# Side-chain changes in a nanobody designed against Spx

The target was the regulatory protein Spx from Rhodobacterales: MKLYGLKTCDTCRKALTNLKNLGFDVEFVDIRADPLPQADLERFAEAFGDDLLNRRSTTWRGLSEDQRQMPPVQLVATYPAVMKRPVIERGDQLYLGWSSQVQARIT

The starting binder was a 116-residue nanobody: QLQLVESGGGLVQAGGSMRLSCAASGTFSINAMGWHRQAPGKQRELVAKIFSGYTKYDDSVKGRFTISRDNTKNTVYLQMNSLKVEDTAVYYCAALVYGGAADRYWGQGTQVTVSS

Modelled complex:
């Protein structure tokens, strides 16, 4: 199981702790230290569509209208801080965030 | 439950053209649609996919195949031109839906046979 996020992300830390307490072997992937390859960005955009983007982020609010219309893959590749966190990978399954809906599907 | 219904397969001569269609039924919001194929004795492999402003193709079909999507009908198409015997396979429609997890759905498959 992989959890993609940031060390400073409270939701990522909560998800990681909860998953480890449930007995999962979770690898934390720091997307700031190890920028996501194009193939991973494409997998995430395919799975989540526009939901991949954090439109409340400071980075998003600083973008021009033309920049905001870019495909999610290109947006996250250029501006990593606009990607929602965490992304959780278990085998072939992908999950976005740590809502009650995500927790119900993953556990 | 999402259902995918494929059509358009059959027999075609090498150098010919064929168009596959796949209609999705249900009330789901579909993030991605695509085509995979499985030749005899081989694993199922990606042919083309369309999602979020992107189209992606396997290198073996670039320039010959075109994927397109009609969002008003939840239908994906595969236009196959300059067909080769090596394109002979069962072609499967795929759709990716998010609802707390990313779930992939498959059609029944349609046979494409390219004769020399």
């Amino acid at each position: 199981m992989k959890l993609y996020g940031l060390k400073t992300c409270d939701t990522c830390r909560k998800a990681l702790t909860n998953l480890k307490n449930l007995g999962f072997d979770v690898e934390f992937v720091d997307i700031r230290a190890d920028p996501l390859p194009q193939a991973d960005l494409e997998r995430f955009a395919e799975a989540f569509g526009d939901d991949l983007l954090n439109r409340r982020s400071t980075t998003w609010r600083g973008l021009s209208e033309d920049q905001r219309q870019m495909p999610p893959v290109q947006l996250v590749a250029t501006y990593p801080a606009v990607m929602k966190r965490p992304v959780i990978e278990r085998g072939d399954q992908l999950y976005l965030g740590w809502s009650s809906q995500v927790q119900a599907r993953i556990t | 439950q999402l259902q995918l219904v494929e059509s358009g397969g059959g027999l075609v001569q090498a150098g010919g053209s064929m168009r596959l269609s796949c209609a999705a039924s249900g009330t789901f919001s579909i993030n991605a649609m695509g085509w995979h194929r499985q030749a005899p004795g081989k694993q199922r492999e990606l042919v083309a996919k369309i999602f979020s402003g992107y189209t992606k193709y396997d290198d073996s079909v670039k320039g010959r195949f075109t994927i397109s999507r009609d969002n008003t009908k939840n239908t994906v198409y595969l236009q196959m031109n300059s067909l080769k015997v090596e394109d002979t396979a069962v072609y499967y429609c795929a759709a990716l839906v998010y609802g707390g997890a990313a779930d992939r759905y498959w059609g029944q498959g349609t046979q494409v046979t390219v004769s020399s």

The site comprised a helical stretch of the target from Glu42 to Phe48, the nearby Pro72 and Val73, a strand from Gln93 to Leu96, and a helix bearing Gln101, Val102 and Arg105. Residues are numbered sequentially along each chain, not by an antibody scheme. All structures and outcomes below were computed from a structural model and, although plausible, remain unverified by measurement.

## Step 1: G100Q

Gly100 in the binder's CDR3 grazed target Tyr95, Gln101, Val102 and Arg105. Where G100Q was made, predicted affinity slipped. The variant could not be placed reliably, so contacts offered no explanation.

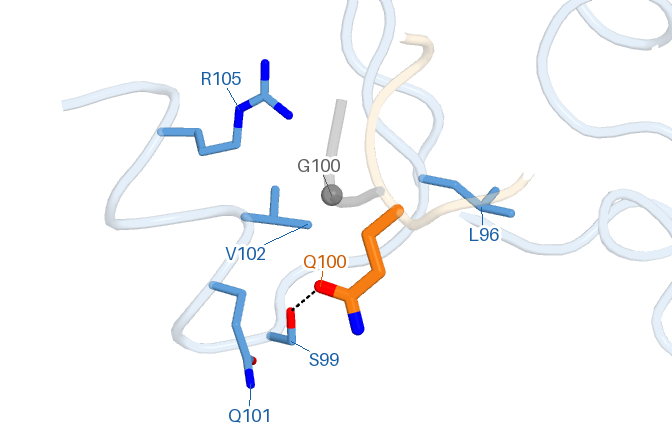
G100Q near target Gln101, Val102 and Arg105, with the old residue gray, the new one orange and target residues blue. Each close-up shows one of several predicted models, with close polar atoms joined by dashes; the text goes by what most predictions agree on, which may be fewer bonds.

## Step 2: N31L

Asn31 in CDR1 hydrogen-bonded to the backbone of target Ala47 and lay against Ala47, Phe48 and Gly49. Checked in silico, N31L looked like a large downgrade. No dependable pose emerged, possibly because a leucine side chain cannot supply that hydrogen bond.

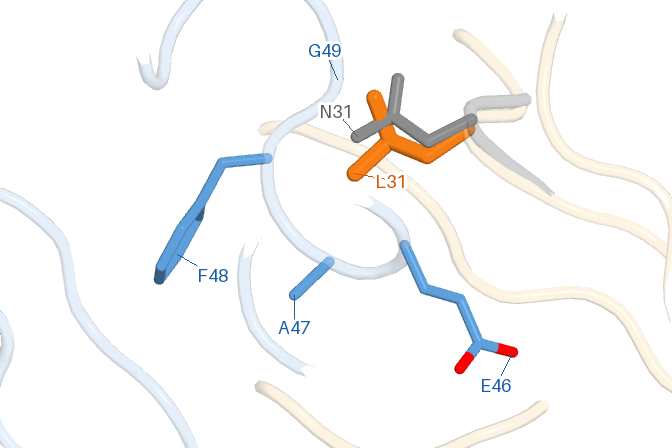
N31L overlaid on the baseline pose, beside target Ala47, Phe48 and Gly49.

## Step 3: A32K

Ala32 in CDR1 rested against target Glu46. Relative to the baseline, A32K made the nanobody a far poorer predicted binder. Its placement was uncertain; lysine may have been too large here, despite its complementary charge.

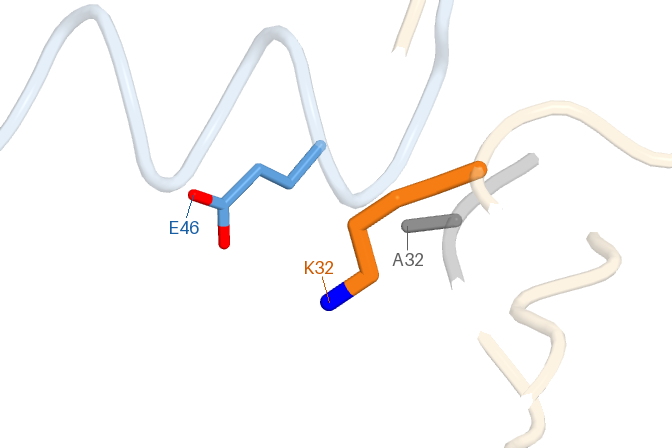
A32K beside target Glu46.

## Step 4: F51D and G100S

Phe51 in CDR2 covered target Glu42, Ala45 and Glu46, while binder Gly100 made only glancing contact. Together, F51D and G100S left a much weaker predicted binder, with no well-defined pose. The glutamates may have repelled the aspartate, but the effects of the two changes could not be separated.

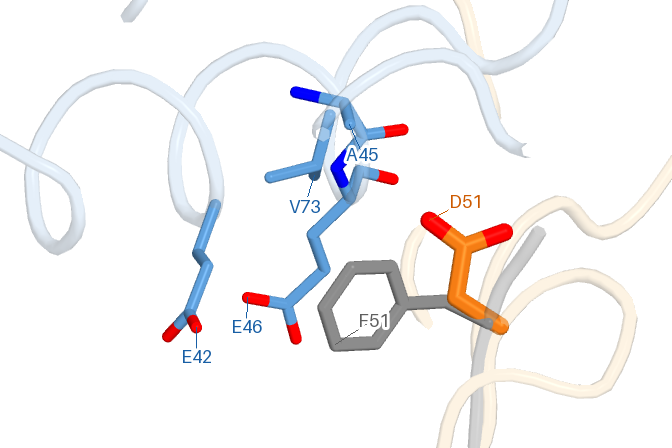
F51D overlaid on the baseline pose, near target Glu42, Ala45 and Glu46.

## Step 5: K56R and G99D

Lys56 in CDR2 lay against target Glu42 in a salt bridge, and the backbone of Gly99 in CDR3 hydrogen-bonded to target Arg105. Where K56R and G99D were made, modelled affinity climbed, and this variant replaced the starting design as the baseline.

Both bonds persisted. Asp99 added a hydrogen bond to target Gln101, and binder Ser52 gained one to the backbone of target Ala45. These bonds may have helped, though this step isolated neither change.

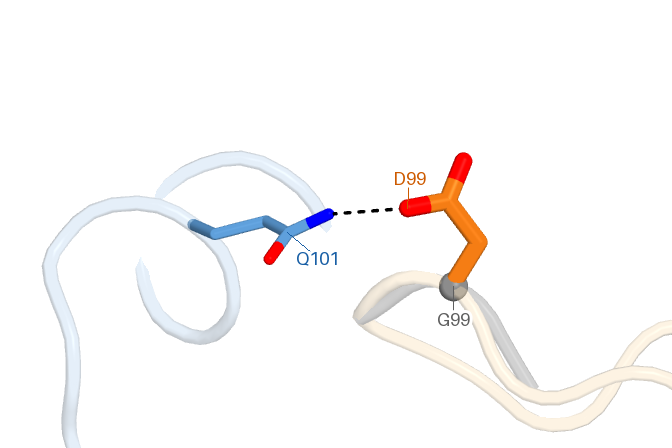
G99D beside target Gln101.

## Step 6: F51E

Binder Phe51 now lay across target Glu42 and Glu46. Evaluated computationally, F51E looked like a severe downgrade, and no reliable complex was obtained. Like aspartate, glutamate probably sacrificed aromatic packing while bringing negative charge to an acidic surface.

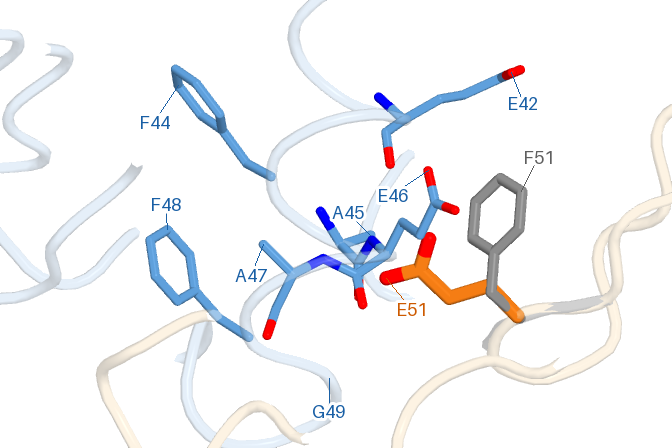
F51E overlaid on the baseline pose, near target Glu42, Ala45 and Glu46.

## Step 7: Y98K

Tyr98 in CDR3 contacted target Phe48, Tyr95 and Leu96 and hydrogen-bonded to the backbone of that leucine. Compared with the baseline, Y98K gave a poorer predicted binder.

Lys98 instead formed a salt bridge with target Asp51. Binder Gly100 gained a backbone hydrogen bond with target Leu96, while the binder's own Leu96 lost contact with target Ala47. The polar gains apparently did not offset the lost nonpolar contact around target Ala47 and Phe48.

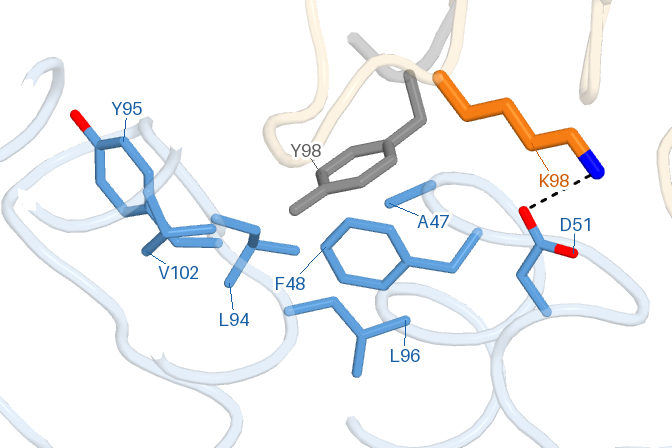
Y98K among target Phe48, Asp51, Tyr95 and Leu96.

## Step 8: A32K

Binder Ala32 still touched target Glu46 in the baseline carrying Arg56 and Asp99. Here, A32K left the nanobody a weaker binder in the model. Lys32 formed a salt bridge with Glu46, but binder Arg104 lost its own. The longer side chain seemed merely to exchange one charge pair for another, perhaps while crowding the site.

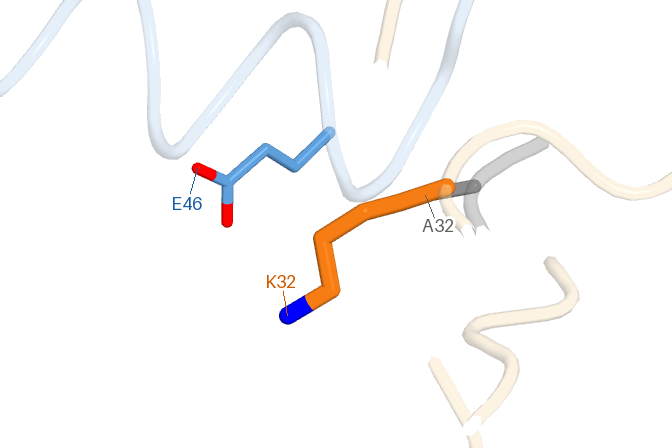
A32K next to target Glu46.

## Step 9: G100E

Binder Gly100 sat at the fringe of target Tyr95, Gln101, Val102 and Arg105. With G100E, computed affinity fell. Glu100 leaned on Gln101, and binder Asp99 lost its hydrogen bond to that residue, suggesting that the added side chain disturbed its neighbour.

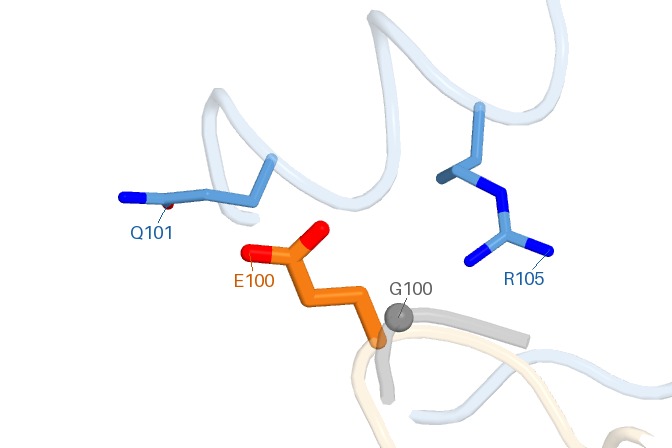
G100E near target Gln101 and Arg105.

## Step 10: D103E

Asp103 in CDR3 formed a salt bridge with target Arg105. Tested in silico, D103E looked like a wash and was not kept. Glu103 made no consistent target contact, but binder Asp99 took up a salt bridge with Arg105, which may have compensated.

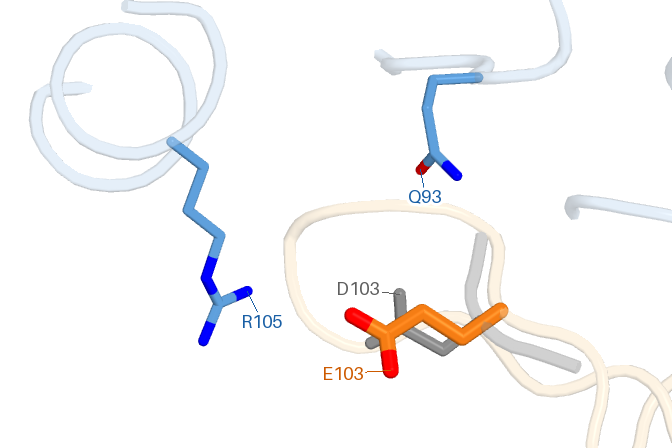
D103E near target Gln93 and Arg105.

## Step 11: N31Y and Y98T

Binder Asn31 and Tyr98 both touched target Phe48, and they hydrogen-bonded to the target backbone at Ala47 and Leu96, respectively. Relative to the baseline, N31Y with Y98T produced a far poorer predicted binder that could not be positioned with confidence. Losing Asn31 was a plausible cause, given N31L, but neither change was tested alone.

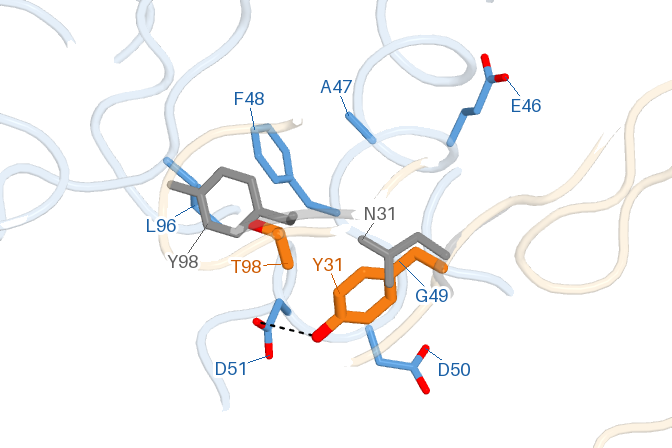
N31Y and Y98T near target Ala47, Phe48, Gly49 and Leu96.

## Step 12: G100W

Binder Gly100 only brushed the target around Gln101 and Val102. G100W left a weaker predicted binder. Trp100 settled against both residues, but binder Asp99 lost its hydrogen bond to Gln101, and binder Asn31 lost contact with target Gly49. With amide, acidic and aromatic replacements all unfavorable, the loop probably relied on glycine's small size or backbone flexibility.

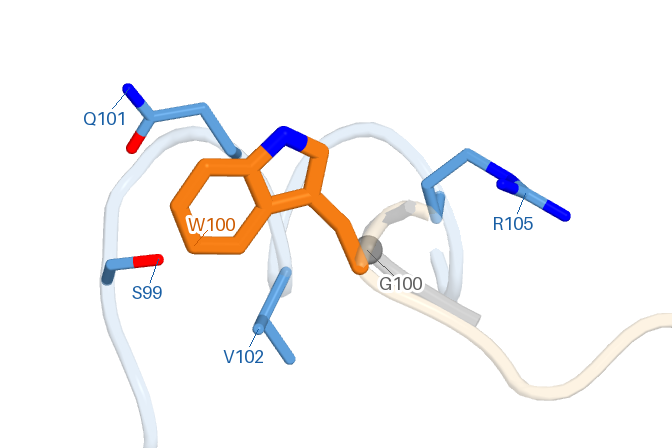
G100W near target Gln101, Val102 and Arg105.

## Step 13: L96I

The binder's Leu96, in CDR3, lay against target Glu46 and Ala47. Where L96I was made, predicted affinity rose, and the change joined the baseline. Ile96 touched the same residues, while binder Arg104 lost its salt bridge with Glu46. The contacts did not explain the gain, although isoleucine's branching may have fitted the helix better.

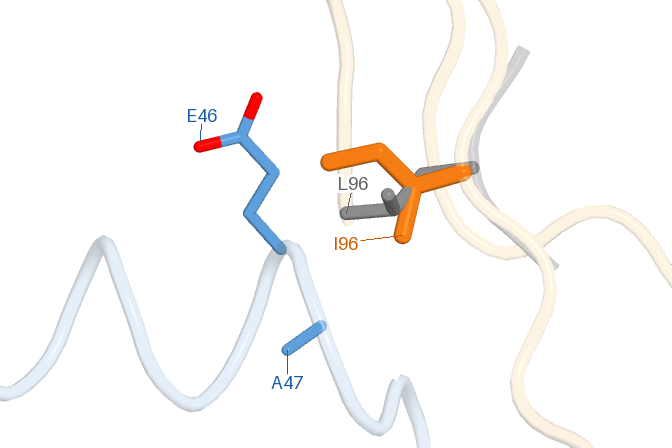
L96I beside target Glu46 and Ala47.

## Step 14: A102V

Ala102 in CDR3 touched target Ala47 and shared a backbone-to-backbone hydrogen bond with target Leu94. Checked computationally, A102V looked neutral, and alanine was retained.

Val102 contacted both residues, but its backbone bonded to target Gln93 instead, and the backbone of binder Asp99 gained a bond to target Gln101. The rearrangement appeared to be an even trade.

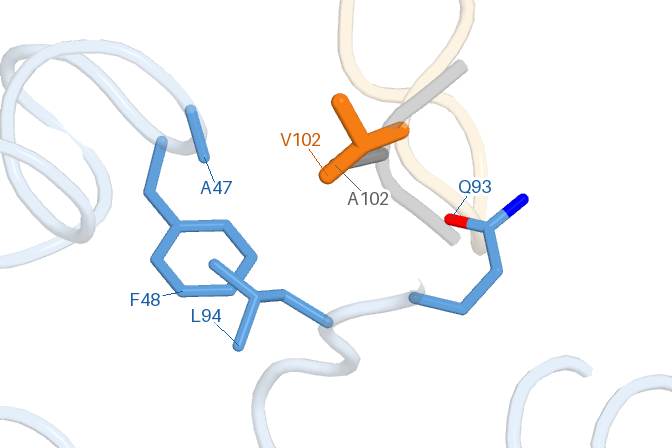
A102V near target Ala47, Gln93 and Leu94.

## Step 15: Y98S

Binder Tyr98 rested on target Phe48 and Leu96 and hydrogen-bonded to the latter's backbone. Against the baseline, Y98S made the nanobody a far better predicted binder, and it was carried forward.

Ser98 kept contact with Phe48. Binder Gly100 gained a backbone-to-backbone hydrogen bond with target Leu96, while the backbone of binder Asp99 lost its bond to target Arg105. A smaller residue may have let the loop settle against the target strand. The same Gly100 bond had appeared with Y98K, so preserving contact with target Ala47 and Phe48 probably also mattered.

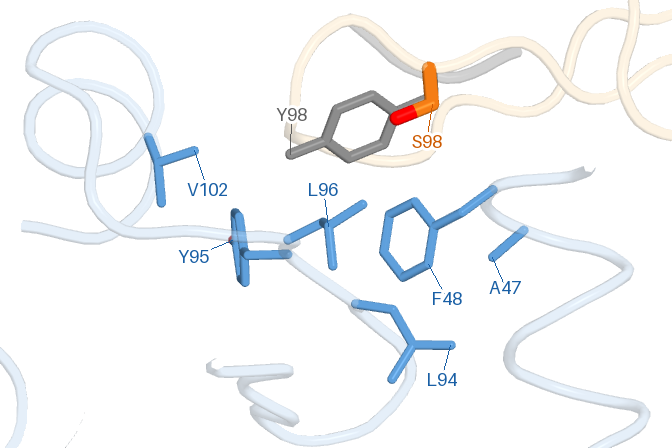
Y98S near target Phe48, Tyr95 and Leu96.

## Step 16: R56K

Binder Arg56 was salt-bridged to target Glu42. The reversion R56K left an equally good predicted binder, and arginine stayed in the baseline. Lysine made the same bridge, so either positive residue seemed sufficient. This pointed to G99D as the likelier source of the gain in step 5, though the background had since changed.

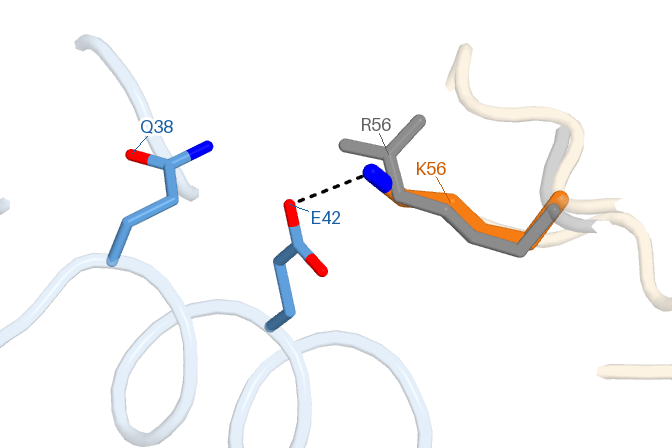
R56K near target Gln38 and Glu42.

## Step 17: A32H

The methyl group of binder Ala32 remained against target Glu46. With A32H, predicted affinity dropped sharply. His32 still touched Glu46, so the contacts alone did not account for the loss. Together with both lysine results, it suggested limited room at this position.

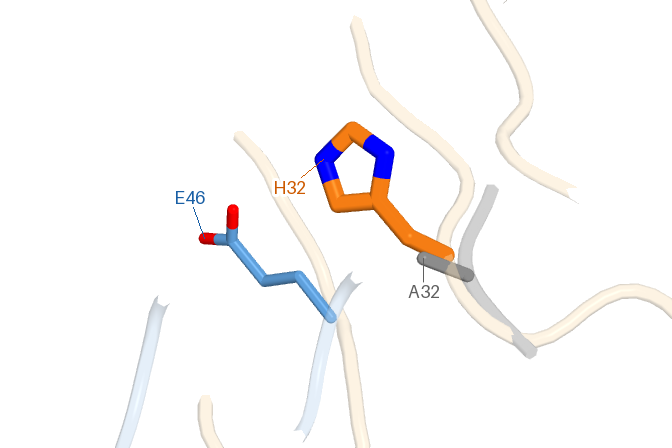
A32H beside target Glu46.

## The final design

The best design carried K56R, L96I, Y98S and G99D. It had a confidently modelled interface and was predicted to bind far better than the starting nanobody.

Its sequence was: QLQLVESGGGLVQAGGSMRLSCAASGTFSINAMGWHRQAPGKQRELVAKIFSGYTRYDDSVKGRFTISRDNTKNTVYLQMNSLKVEDTAVYYCAAIVSDGAADRYWGQGTQVTVSS

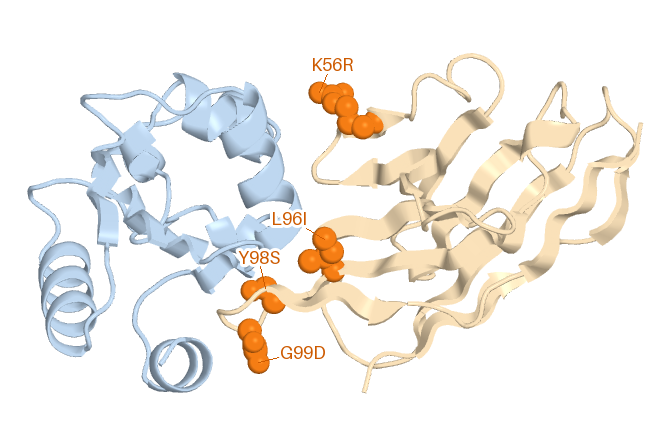
The final complex, with the target pale blue, the binder pale orange and the side chains that differ from the start as orange spheres.

## What the predictions favored

At the target's acidic helix, the predictions favored positive charge alongside nonpolar packing. Binder Lys49 paired with target Glu46, and either arginine or lysine at binder position 56 paired with target Glu42. Binder Phe51, a small Ala32 and a branched Ile96 covered the helix, while Asn31 hydrogen-bonded to its backbone. Binder Ser52 and Tyr54 touched target Pro72 and Val73 but, like Lys49, were not varied.

Along the target strand, the predictions favored a compact CDR3 with serine at 98 and glycine at 100. The backbones of binder Gly100 and Ala102 bonded to target Leu96 and Leu94, and binder Ala101 and Asp103 engaged target Arg105. Aspartate at binder position 99 probably helped, although it had no steady contact in the final model. Valine at 102 and glutamate at 103 were tolerated.

The predictions argued against acidic residues at binder position 51, bulky residues at 32, lysine at 98, and replacing Asn31 or Gly100. A new salt bridge or a larger side chain did not by itself improve predicted binding.